The binder covers a largely helical surface of a bacterial PadR family transcriptional regulator, where aromatic and small side chains lie among arginines and a lysine. It is a 93-residue minibinder, and its second and third helices rest against this patch.

Target sequence: MQQKSKRQLLAGESRGSCVDYSIMEYREMRPPLRGFPVEFAALGFLIEEPMHGYALRARIEDGLGPLWQVASSQLYQVLHRLEEQQCVSKSDEAPSSGPSKKIYRATEEGVKAFWEWAQEPVDTMRNVRVEFAAKLYFLRRLKPSAVSTLIDRQLGALEAIEDRVTSEGRKSSDDPVLNEAWLKFQQATITCFYRWLSAHRTRLSMPKEIEE

Starting binder: GVPDELLSPKQRKARRAHAKRVDRMIKKLTKAMTKVYNRGRPTEKEVTDFQVAAMDIYMALPDENPKLWGMYYGAMALLIPIAEMLEAQEAAQ

Here is the predicted structure of the unmutated complex.
């Protein structure tokens, strides 16, 4: 939530690198422009089953591929970060050589982080499509009883999201016409998502048929 | 995306099934929009059906299909004036 903790501290004088929106526009977009932290998707599949990196990439592609594509190099970087954070561990399954024989496994810390993430509502509309869909995907497979709670939490969170969008949207840029157009689009999107959650609540909460 | 010839038979079947679901969603969106725009005063249910159909598309779209993203943004552009019209009617009462 705290955009200020990162960008606002030196905003006035470090304009070459510190005008928060300018820096984000000109220096680099976030490398993953598609939204949610790929770490949690990787953790979710490793919670289902420990596996090699190649198998993990195949699982991500099969389960989330329509929503999100992951390059092999990106997945390796994700696994490295997860290991540094002690959220995964790797081991040899048998005497072998080469990284392709490493088995990755979610640790107790990784499992805890995953479930905290999966059961919390998305707090911005920017990532709602990919991140919320990923949470639903894993909850429906691994903890279907929590789906209705996530939906209710998400419905409850939309008022705060709308309030934040409204207060910040009028100050997004120095172009009042663009600010108003963007605000109206975001408000309409929030309303559509509210209606969508309400309309699909029962269907999304029903257990998935055994087939996959 | 990945070309069909690089996919397994199971993956190709899943791709075709997804495309059919998207086609059904597009038809549903068109029908819901027509109901809203063929009436002088759309009902709350008709507007809600349009909103849900638009969000169905958004939640199902692959990242790499700009035409289908354009359909979603077009639907949103049509929903904004409807919301403003309804607000103005309520304020006039």
């Amino acid at each position: 939530m705290q955009q200020k903790s990162k960008r606002q501290l030196l905003a006035g004088e470090s304009r070459g690198s510190c005008v928060d929106y300018s820096i984000m526009e000109y220096r680099e977009m976030r490398p993953p422009l598609r939204g949610f932290p790929v770490e949690f998707a990787a953790l979710g599949f490793l919670i289902e089953e420990p596996m090699h990196g190649y198998a993990l990439r195949a699982r991500i592609e099969d389960g989330l591929g329509p929503l999100w594509q992951v390059a092999s190099s990106q997945l390796y970087q994700v696994l490295h970060r997860l290991e540094e954070q002690q959220c995964v561990s790797k081991s040899d399954e048998a005497p072998s050589s080469g990284p392709s024989k490493k088995i990755y496994r979610a640790t107790e810390e990784g499992v805890k982080a995953f479930w905290e993430w999966a059961q919390e509502p998305v707090d911005t509309m920017r990532n709602v499509r990919v991140e919320f869909a990923a949470k639903l995907y894993f909850l429906r497979r691994l903890k279907p009883s929590a789906v209705s709670t996530l939906i209710d939490r998400q419905l409850g969170a939309l008022e705060a999201i709308e309030d934040r969008v409204t207060s910040e949207g009028r100050k997004s840029s120095d172009d009042p016409v663009l600010n108003e157009a963007w605000l109206k689009f975001q408000q309409a999107t929030i309303t559509c998502f509210y209606r969508w959650l309400s309309a699909h609540r029962t269907r999304l909460s029903m257990p998935k048929e055994i087939e996959e | 995306g990945v070309p069909d010839e690089l996919l397994s038979p199971k993956q190709r079947k899943a791709r075709r099934a997804h495309a059919k679901r998207v086609d059904r969603m597009i038809k549903k969106l068109t029908k819901a929009m027509t109901k809203v725009y063929n009436r002088g005063r759309p009902t709350e249910k008709e507007v809600t059906d349009f909103q849900v159909a638009a969000m169905d598309i958004y939640m199902a779209l692959p990242d790499e299909n700009p035409k289908l993203w354009g359909m979603y943004y077009g639907a949103m552009a049509l929903l904004i004036p409807i919301a403003e019209m309804l607000e103005a009617q309520e304020a006039a009462q």

All structures and outcomes here are computed, not measured: each mutation's effect is inferred from how a structure prediction model rates the interface. Mutations are always in the binder. Each candidate is made from and compared with the working design, the best so far.

## Candidate 1

What happens with phenylalanine in place of Leu61, serine in place of Asp63 and threonine in place of Tyr72?

Prediction: It ranks far worse, with no reliable pose. In the starting binder, Leu61's backbone hydrogen-bonds to target Arg129, Asp63 forms a salt bridge with that arginine, and Tyr72 hydrogen-bonds to target Thr189. The shorter replacements might miss those partners, but no single mutation can be blamed.

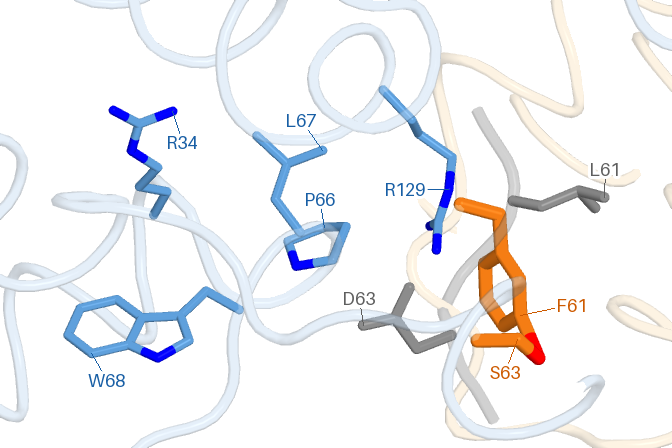
Phenylalanine at 61 and serine at 63 near target Leu67, Trp68 and Arg129, with old side chains gray, new ones orange and target residues blue. Only one of the repeated predictions is pictured each time, with dashes for its possible hydrogen bonds; some don't hold up in repeat predictions, and the text doesn't count them.

## Candidate 2

How does arginine in place of Tyr73 fare?

Prediction: It ranks better and becomes the working design. Tyrosine, on the third helix, packed against target Phe185. In a shifted pose, arginine keeps that contact, reaches target Met24 and forms a salt bridge with target Glu25. A long side chain with a charged tip seems to suit these mixed surroundings.

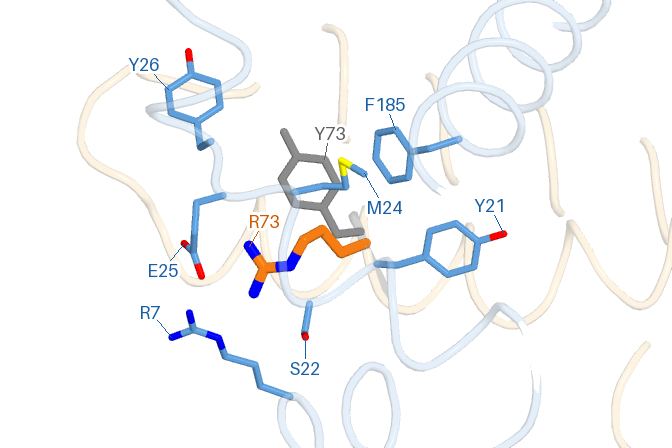
Arginine at 73 near target Met24, Glu25 and Phe185, with the old binder overlaid on the new pose.

## Candidate 3

What about glutamine in place of Arg21, tyrosine in place of Arg73 and methionine in place of Leu78?

Prediction: This is a predicted loss. Positions 21 and 78 have no stable target contact before or after. Tyrosine keeps target Phe185 but gives up Met24 and Glu25, making it the likeliest cause.

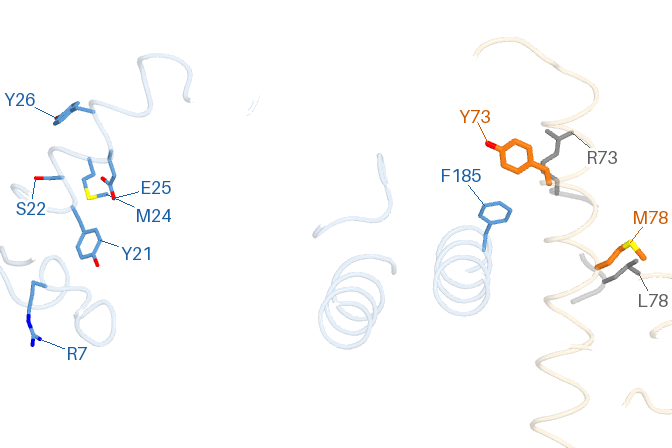
Tyrosine at 73 and methionine at 78, with target Met24, Glu25 and Phe185.

## Candidate 4

What follows from lysine in place of Glu44, asparagine in place of Tyr58 and valine in place of Ile80?

Prediction: Binding is predicted to weaken greatly. On the second helix, Lys44 brings a like charge near target Arg195, and Asn58 only grazes Arg129 where tyrosine covered target Val128, Arg129 and Thr189. Val80 trades target Ala188 for Phe185. Repulsion and lost packing may both contribute.

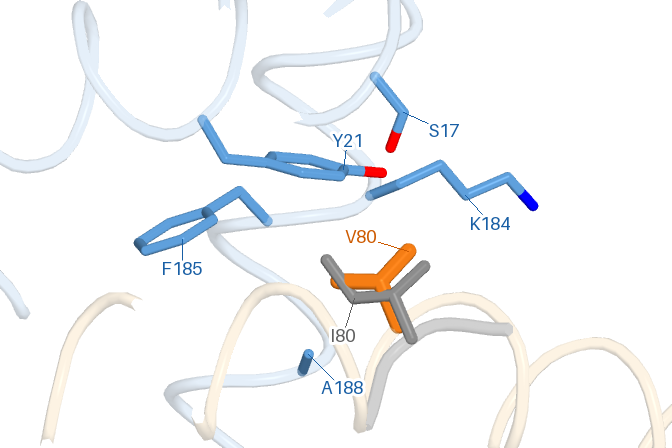
Valine at 80 near target Lys184, Phe185 and Ala188.

## Candidate 5

Does leucine in place of Met59 make a difference?

Prediction: The ranking is essentially unchanged, and the working design stays. Leucine still packs against target Val128 and Trp196 but no longer reaches Ala133. Either hydrophobic side chain appears adequate at this end of the second helix.

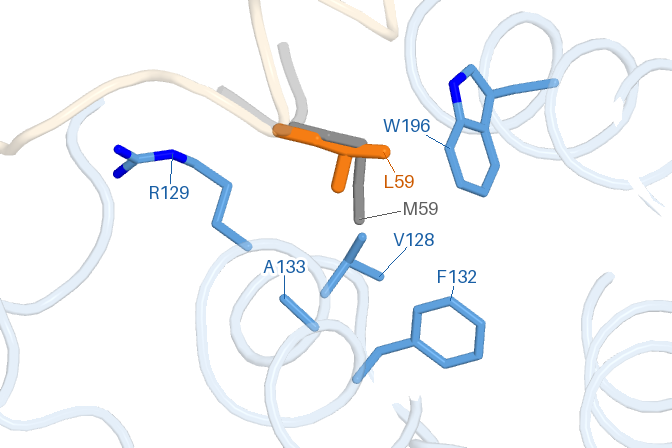
Leucine at 59 near target Val128, Ala133 and Trp196.

## Candidate 6

What does alanine in place of Met76 do?

Prediction: It brings a large predicted loss. Methionine spans target Phe185, Ala188 and Cys192, while alanine reaches only Phe185. The pose shifts, and farther along the third helix Ile80 and Glu84 lose their hold on target Lys184. Met76's long nonpolar side chain probably seats this helix.

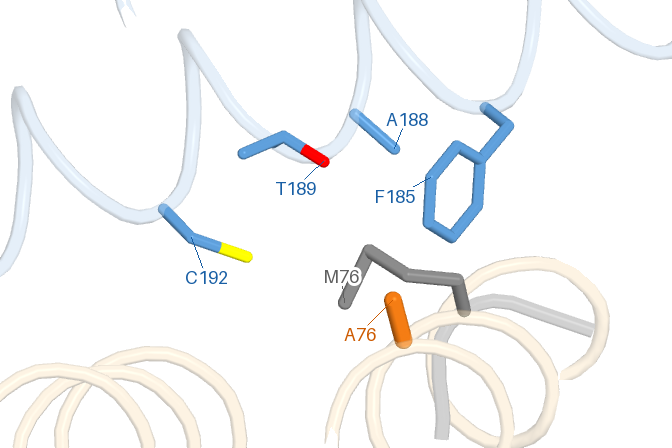
Alanine at 76 facing target Phe185, Ala188 and Cys192.

## Candidate 7

How do leucine in place of Met55, leucine in place of Met59 and tyrosine in place of Arg73 fare together?

Prediction: They rank far worse, and no dependable pose emerges. Met55 lay against target Cys192, Phe193 and Trp196, where branched leucine may fit less easily. The loss of arginine at 73 offers another explanation.

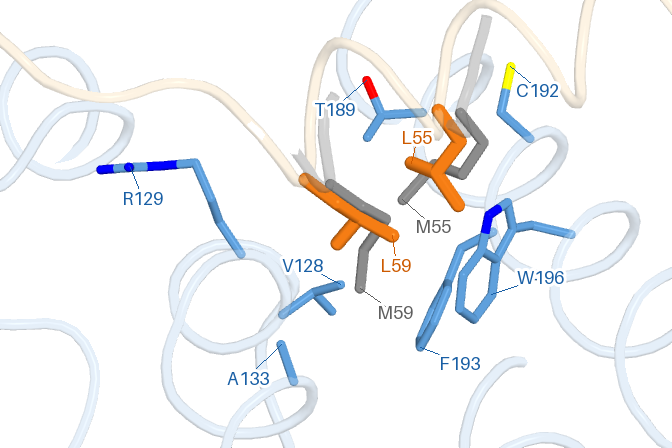
Leucines at 55 and 59 near target Val128, Cys192, Phe193 and Trp196.

## Candidate 8

What about glycine in place of Thr30, leucine in place of Met59 and tyrosine in place of Arg73?

Prediction: The predicted loss is large. Tyr73 again forfeits target Met24 and Glu25, while Leu59 packs as it did alone. Position 30 has no lasting target contact, though glycine could loosen the first helix. A large loss thus arises even with Met55 intact.

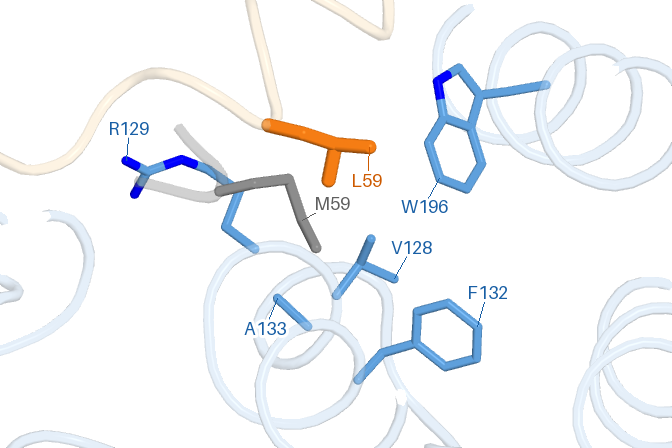
Leucine at 59 beside target Val128, Arg129 and Trp196.

## Candidate 9

What comes of aspartate in place of Pro66?

Prediction: It ranks about level and is not kept. The proline, early in the third helix, had no stable target contact. Aspartate merely brushes target Arg30, apparently too lightly for the opposite charges to matter.

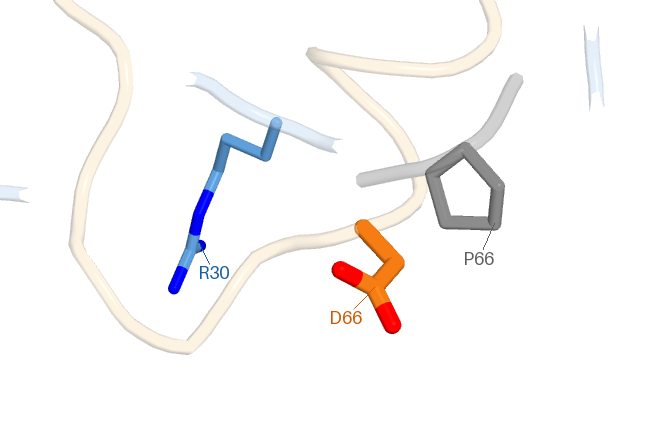
Aspartate at 66 near target Arg30.

## Candidate 10

What happens with glutamate in place of Lys10, valine in place of Met55 and methionine in place of Ile80?

Prediction: Predicted binding weakens sharply, leaving no trustworthy pose. Glutamate reverses the charge that paired Lys10 with target Asp62. Valine is probably too short to span target Cys192, Phe193 and Trp196, and the packing of position 80 on target Lys184 and Ala188 may also suffer. These effects cannot be separated.

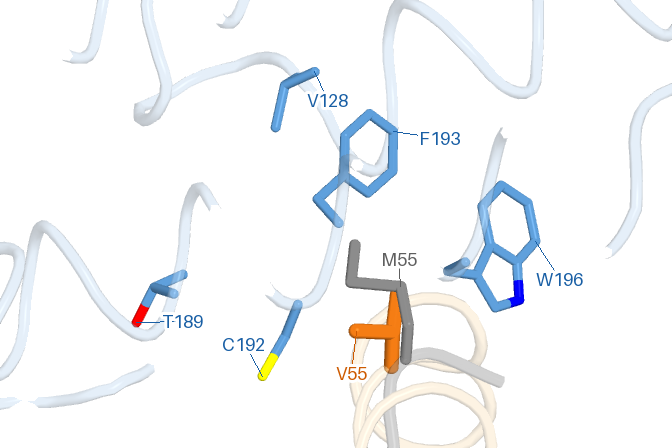
Valine at 55 near target Cys192, Phe193 and Trp196.

## Candidate 11

How about arginine in place of Gln51, tyrosine in place of Asp63 and serine in place of Pro66?

Prediction: The ranking hardly moves, so none is carried forward. Arg51 keeps target Cys192 and Arg195 and adds Thr191, while Ser66 skims target Glu25. In the binder's loop, Tyr63 exchanges the Arg129 salt bridge for packing on target Pro31 and Leu33. New contacts may offset the lost bridge.

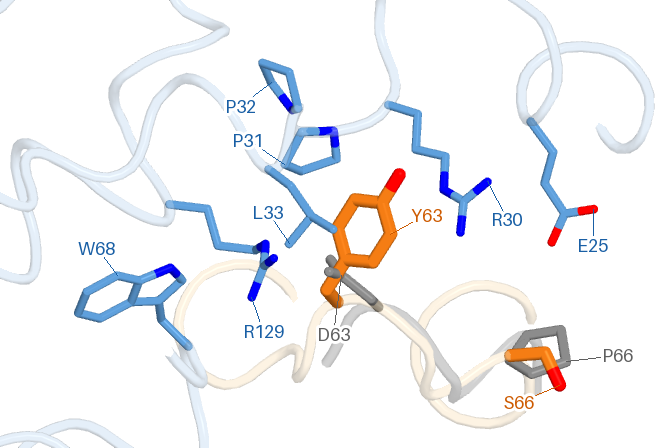
Tyrosine at 63 and serine at 66, with target Glu25, Pro31, Leu33 and Arg129.

## Candidate 12

What results from histidine in place of Val52, isoleucine in place of Leu61 and alanine in place of Pro62?

Prediction: The candidate ranks far worse and has no convincing pose. Val52 nestled against target Arg195, Trp196, Ala199 and His200, which a larger, polar ring may crowd. The other mutations could reshape the loop that holds target Arg129.

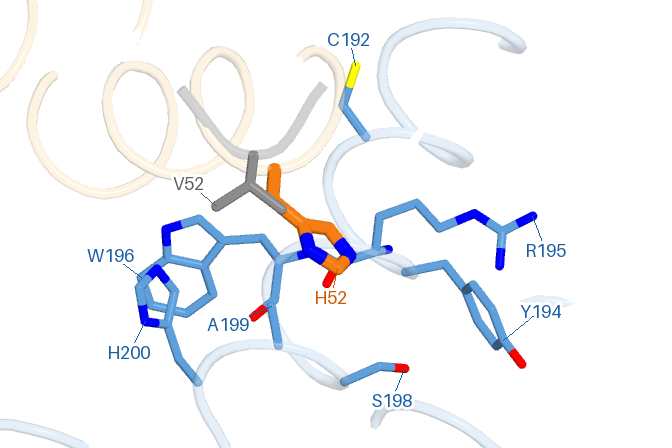
Histidine at 52, overlaid on the earlier pose, near target Arg195, Trp196, Ala199 and His200.

## Candidate 13

What about glutamine in place of Leu61, glutamate in place of Ala77 and phenylalanine in place of Ile80?

Prediction: A large predicted loss follows. Gln61 touches target Leu67 and hydrogen-bonds to the backbone of Arg129, replacing leucine's contacts with that arginine. Phe80 keeps target Lys184 and Ala188 and adds Phe185, and Glu77 finds no steady partner. The pose shifts, but these contacts do not explain the drop.

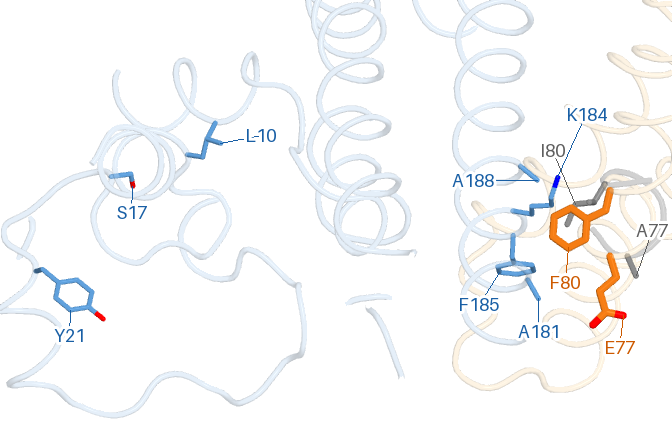
Phenylalanine at 80 and glutamate at 77, with target Lys184, Phe185 and Ala188.

## Candidate 14

How do tryptophan in place of Asp63, aspartate in place of Tyr72 and tryptophan in place of Gly74 fare?

Prediction: They rank worse. Trp63 leaves the Arg129 salt bridge for a hydrophobic patch including target Leu64, Leu67 and Trp68, and Trp74 meets target Thr189. However, Asp72 loses tyrosine's contacts with target Phe185 and Thr189, and binder Met76 slips off Ala188 and Cys192. The new packing seemingly cannot compensate.

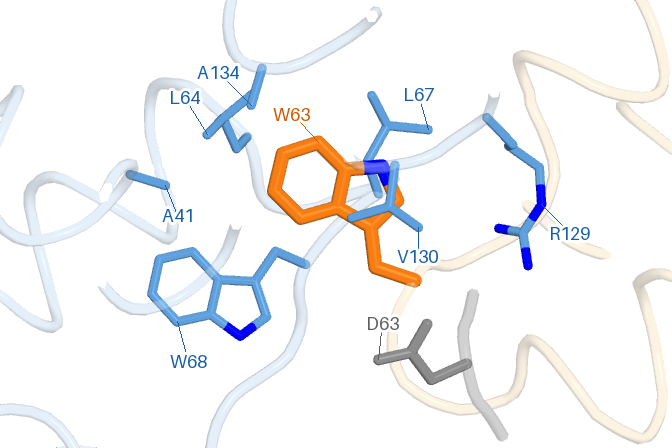
Tryptophan at 63 near target Leu64, Leu67 and Trp68, with the old binder overlaid on the new pose.

## Candidate 15

What follows from lysine in place of Asp63, asparagine in place of Arg73 and asparagine in place of Glu84?

Prediction: Binding is predicted to be much weaker. The salt bridges to target Arg129, Glu25 and Lys184 all disappear, and the replacements make only glancing contacts. Losing these complementary charges together plausibly accounts for the result.

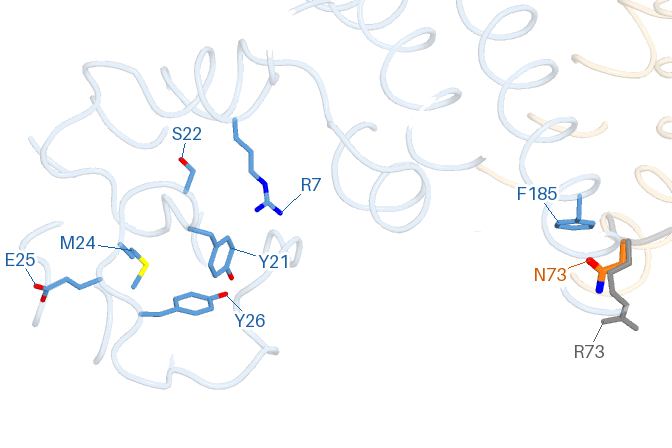
Asparagine at 73 near target Met24, Glu25 and Phe185.

## Candidate 16

What does phenylalanine in place of Arg73 do?

Prediction: It ranks worse. Like tyrosine, it packs on target Phe185 but misses Met24 and cannot form a salt bridge with Glu25. This again suggests that arginine's reach and charge serve better here than an aromatic ring.

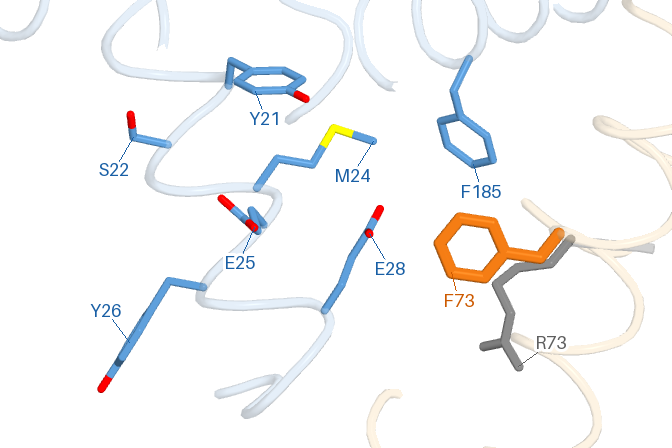
Phenylalanine at 73 near target Met24, Glu25 and Phe185.

## Candidate 17

What happens with glutamate in place of Asp23, leucine in place of Met59 and aspartate in place of Pro66?

Prediction: This is a predicted gain, and all three enter the working design. Leu59 packs on target Val128 and Trp196 and now meets Arg129 instead of Ala133. Glu23 and Asp66 have no stable target contact. As the pose shifts, binder Leu7 gains target Gln69 and binder Gln11 hydrogen-bonds to target Glu61, while some second-helix contacts go. Leu59 and Asp66 were each neutral alone and Glu23 is untested alone, so the credit belongs to the combination.

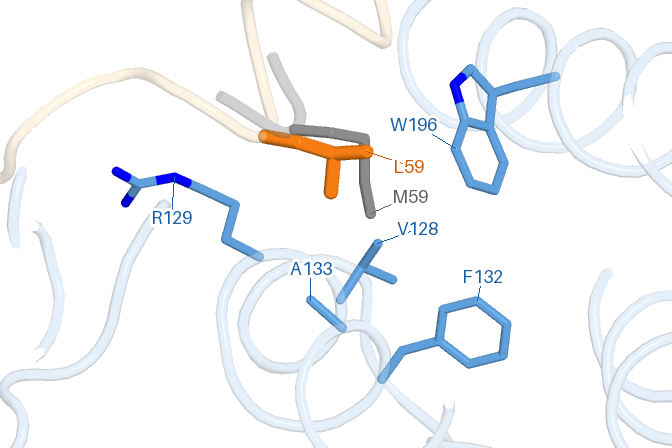
Leucine at 59 with target Val128, Arg129 and Trp196.

## Candidate 18

How about serine in place of Gln11, glutamate in place of Leu61 and lysine in place of Met76?

Prediction: It ranks far worse, without a credible pose. Serine may fall short of target Glu61, and glutamate could disturb the loop at target Arg129. Lysine would put a charge against target Phe185, Ala188 and Cys192. Any of these might contribute.

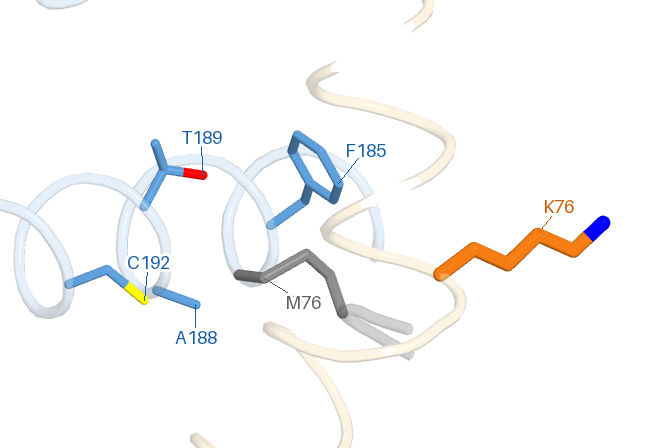
Lysine at 76, overlaid on the earlier pose, near target Phe185, Ala188 and Cys192.

## What this target wants

Candidate 17 is the best overall and ranks far better than the start, with a confidently predicted interface. It carries Glu23, Leu59, Asp66 and Arg73.

Final binder: GVPDELLSPKQRKARRAHAKRVERMIKKLTKAMTKVYNRGRPTEKEVTDFQVAAMDIYLALPDENDKLWGMYRGAMALLIPIAEMLEAQEAAQ

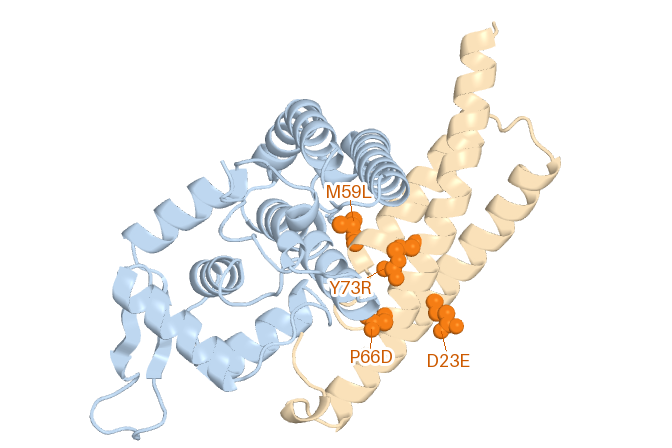
The final complex, with the target pale blue, the binder pale orange and side chains that differ from the start as orange spheres.

The predictions favor a hydrophobic center: binder Val52, Met55 and either leucine or methionine at 59 around target Trp196, with Met76 across target Phe185, Ala188 and Cys192. Only Met76 is shown to matter by a lone mutation. Support for Val52, Met55, Tyr58 and Ile80 comes from contacts and combined mutations.

Around that center, they favor arginine over an aromatic ring at 73, although its salt bridge to target Glu25 is absent from the final model. Binder Leu61's backbone and Asp63 hold target Arg129, Glu84 pairs with target Lys184, and Gln11 hydrogen-bonds to target Glu61. Position 66 appears tolerant.

The predictions argue against shortening Met76 and, less directly, against trimming or adding polarity to the other packing residues, removing several salt bridges at once, or expecting bulky additions to make up for a disturbed center.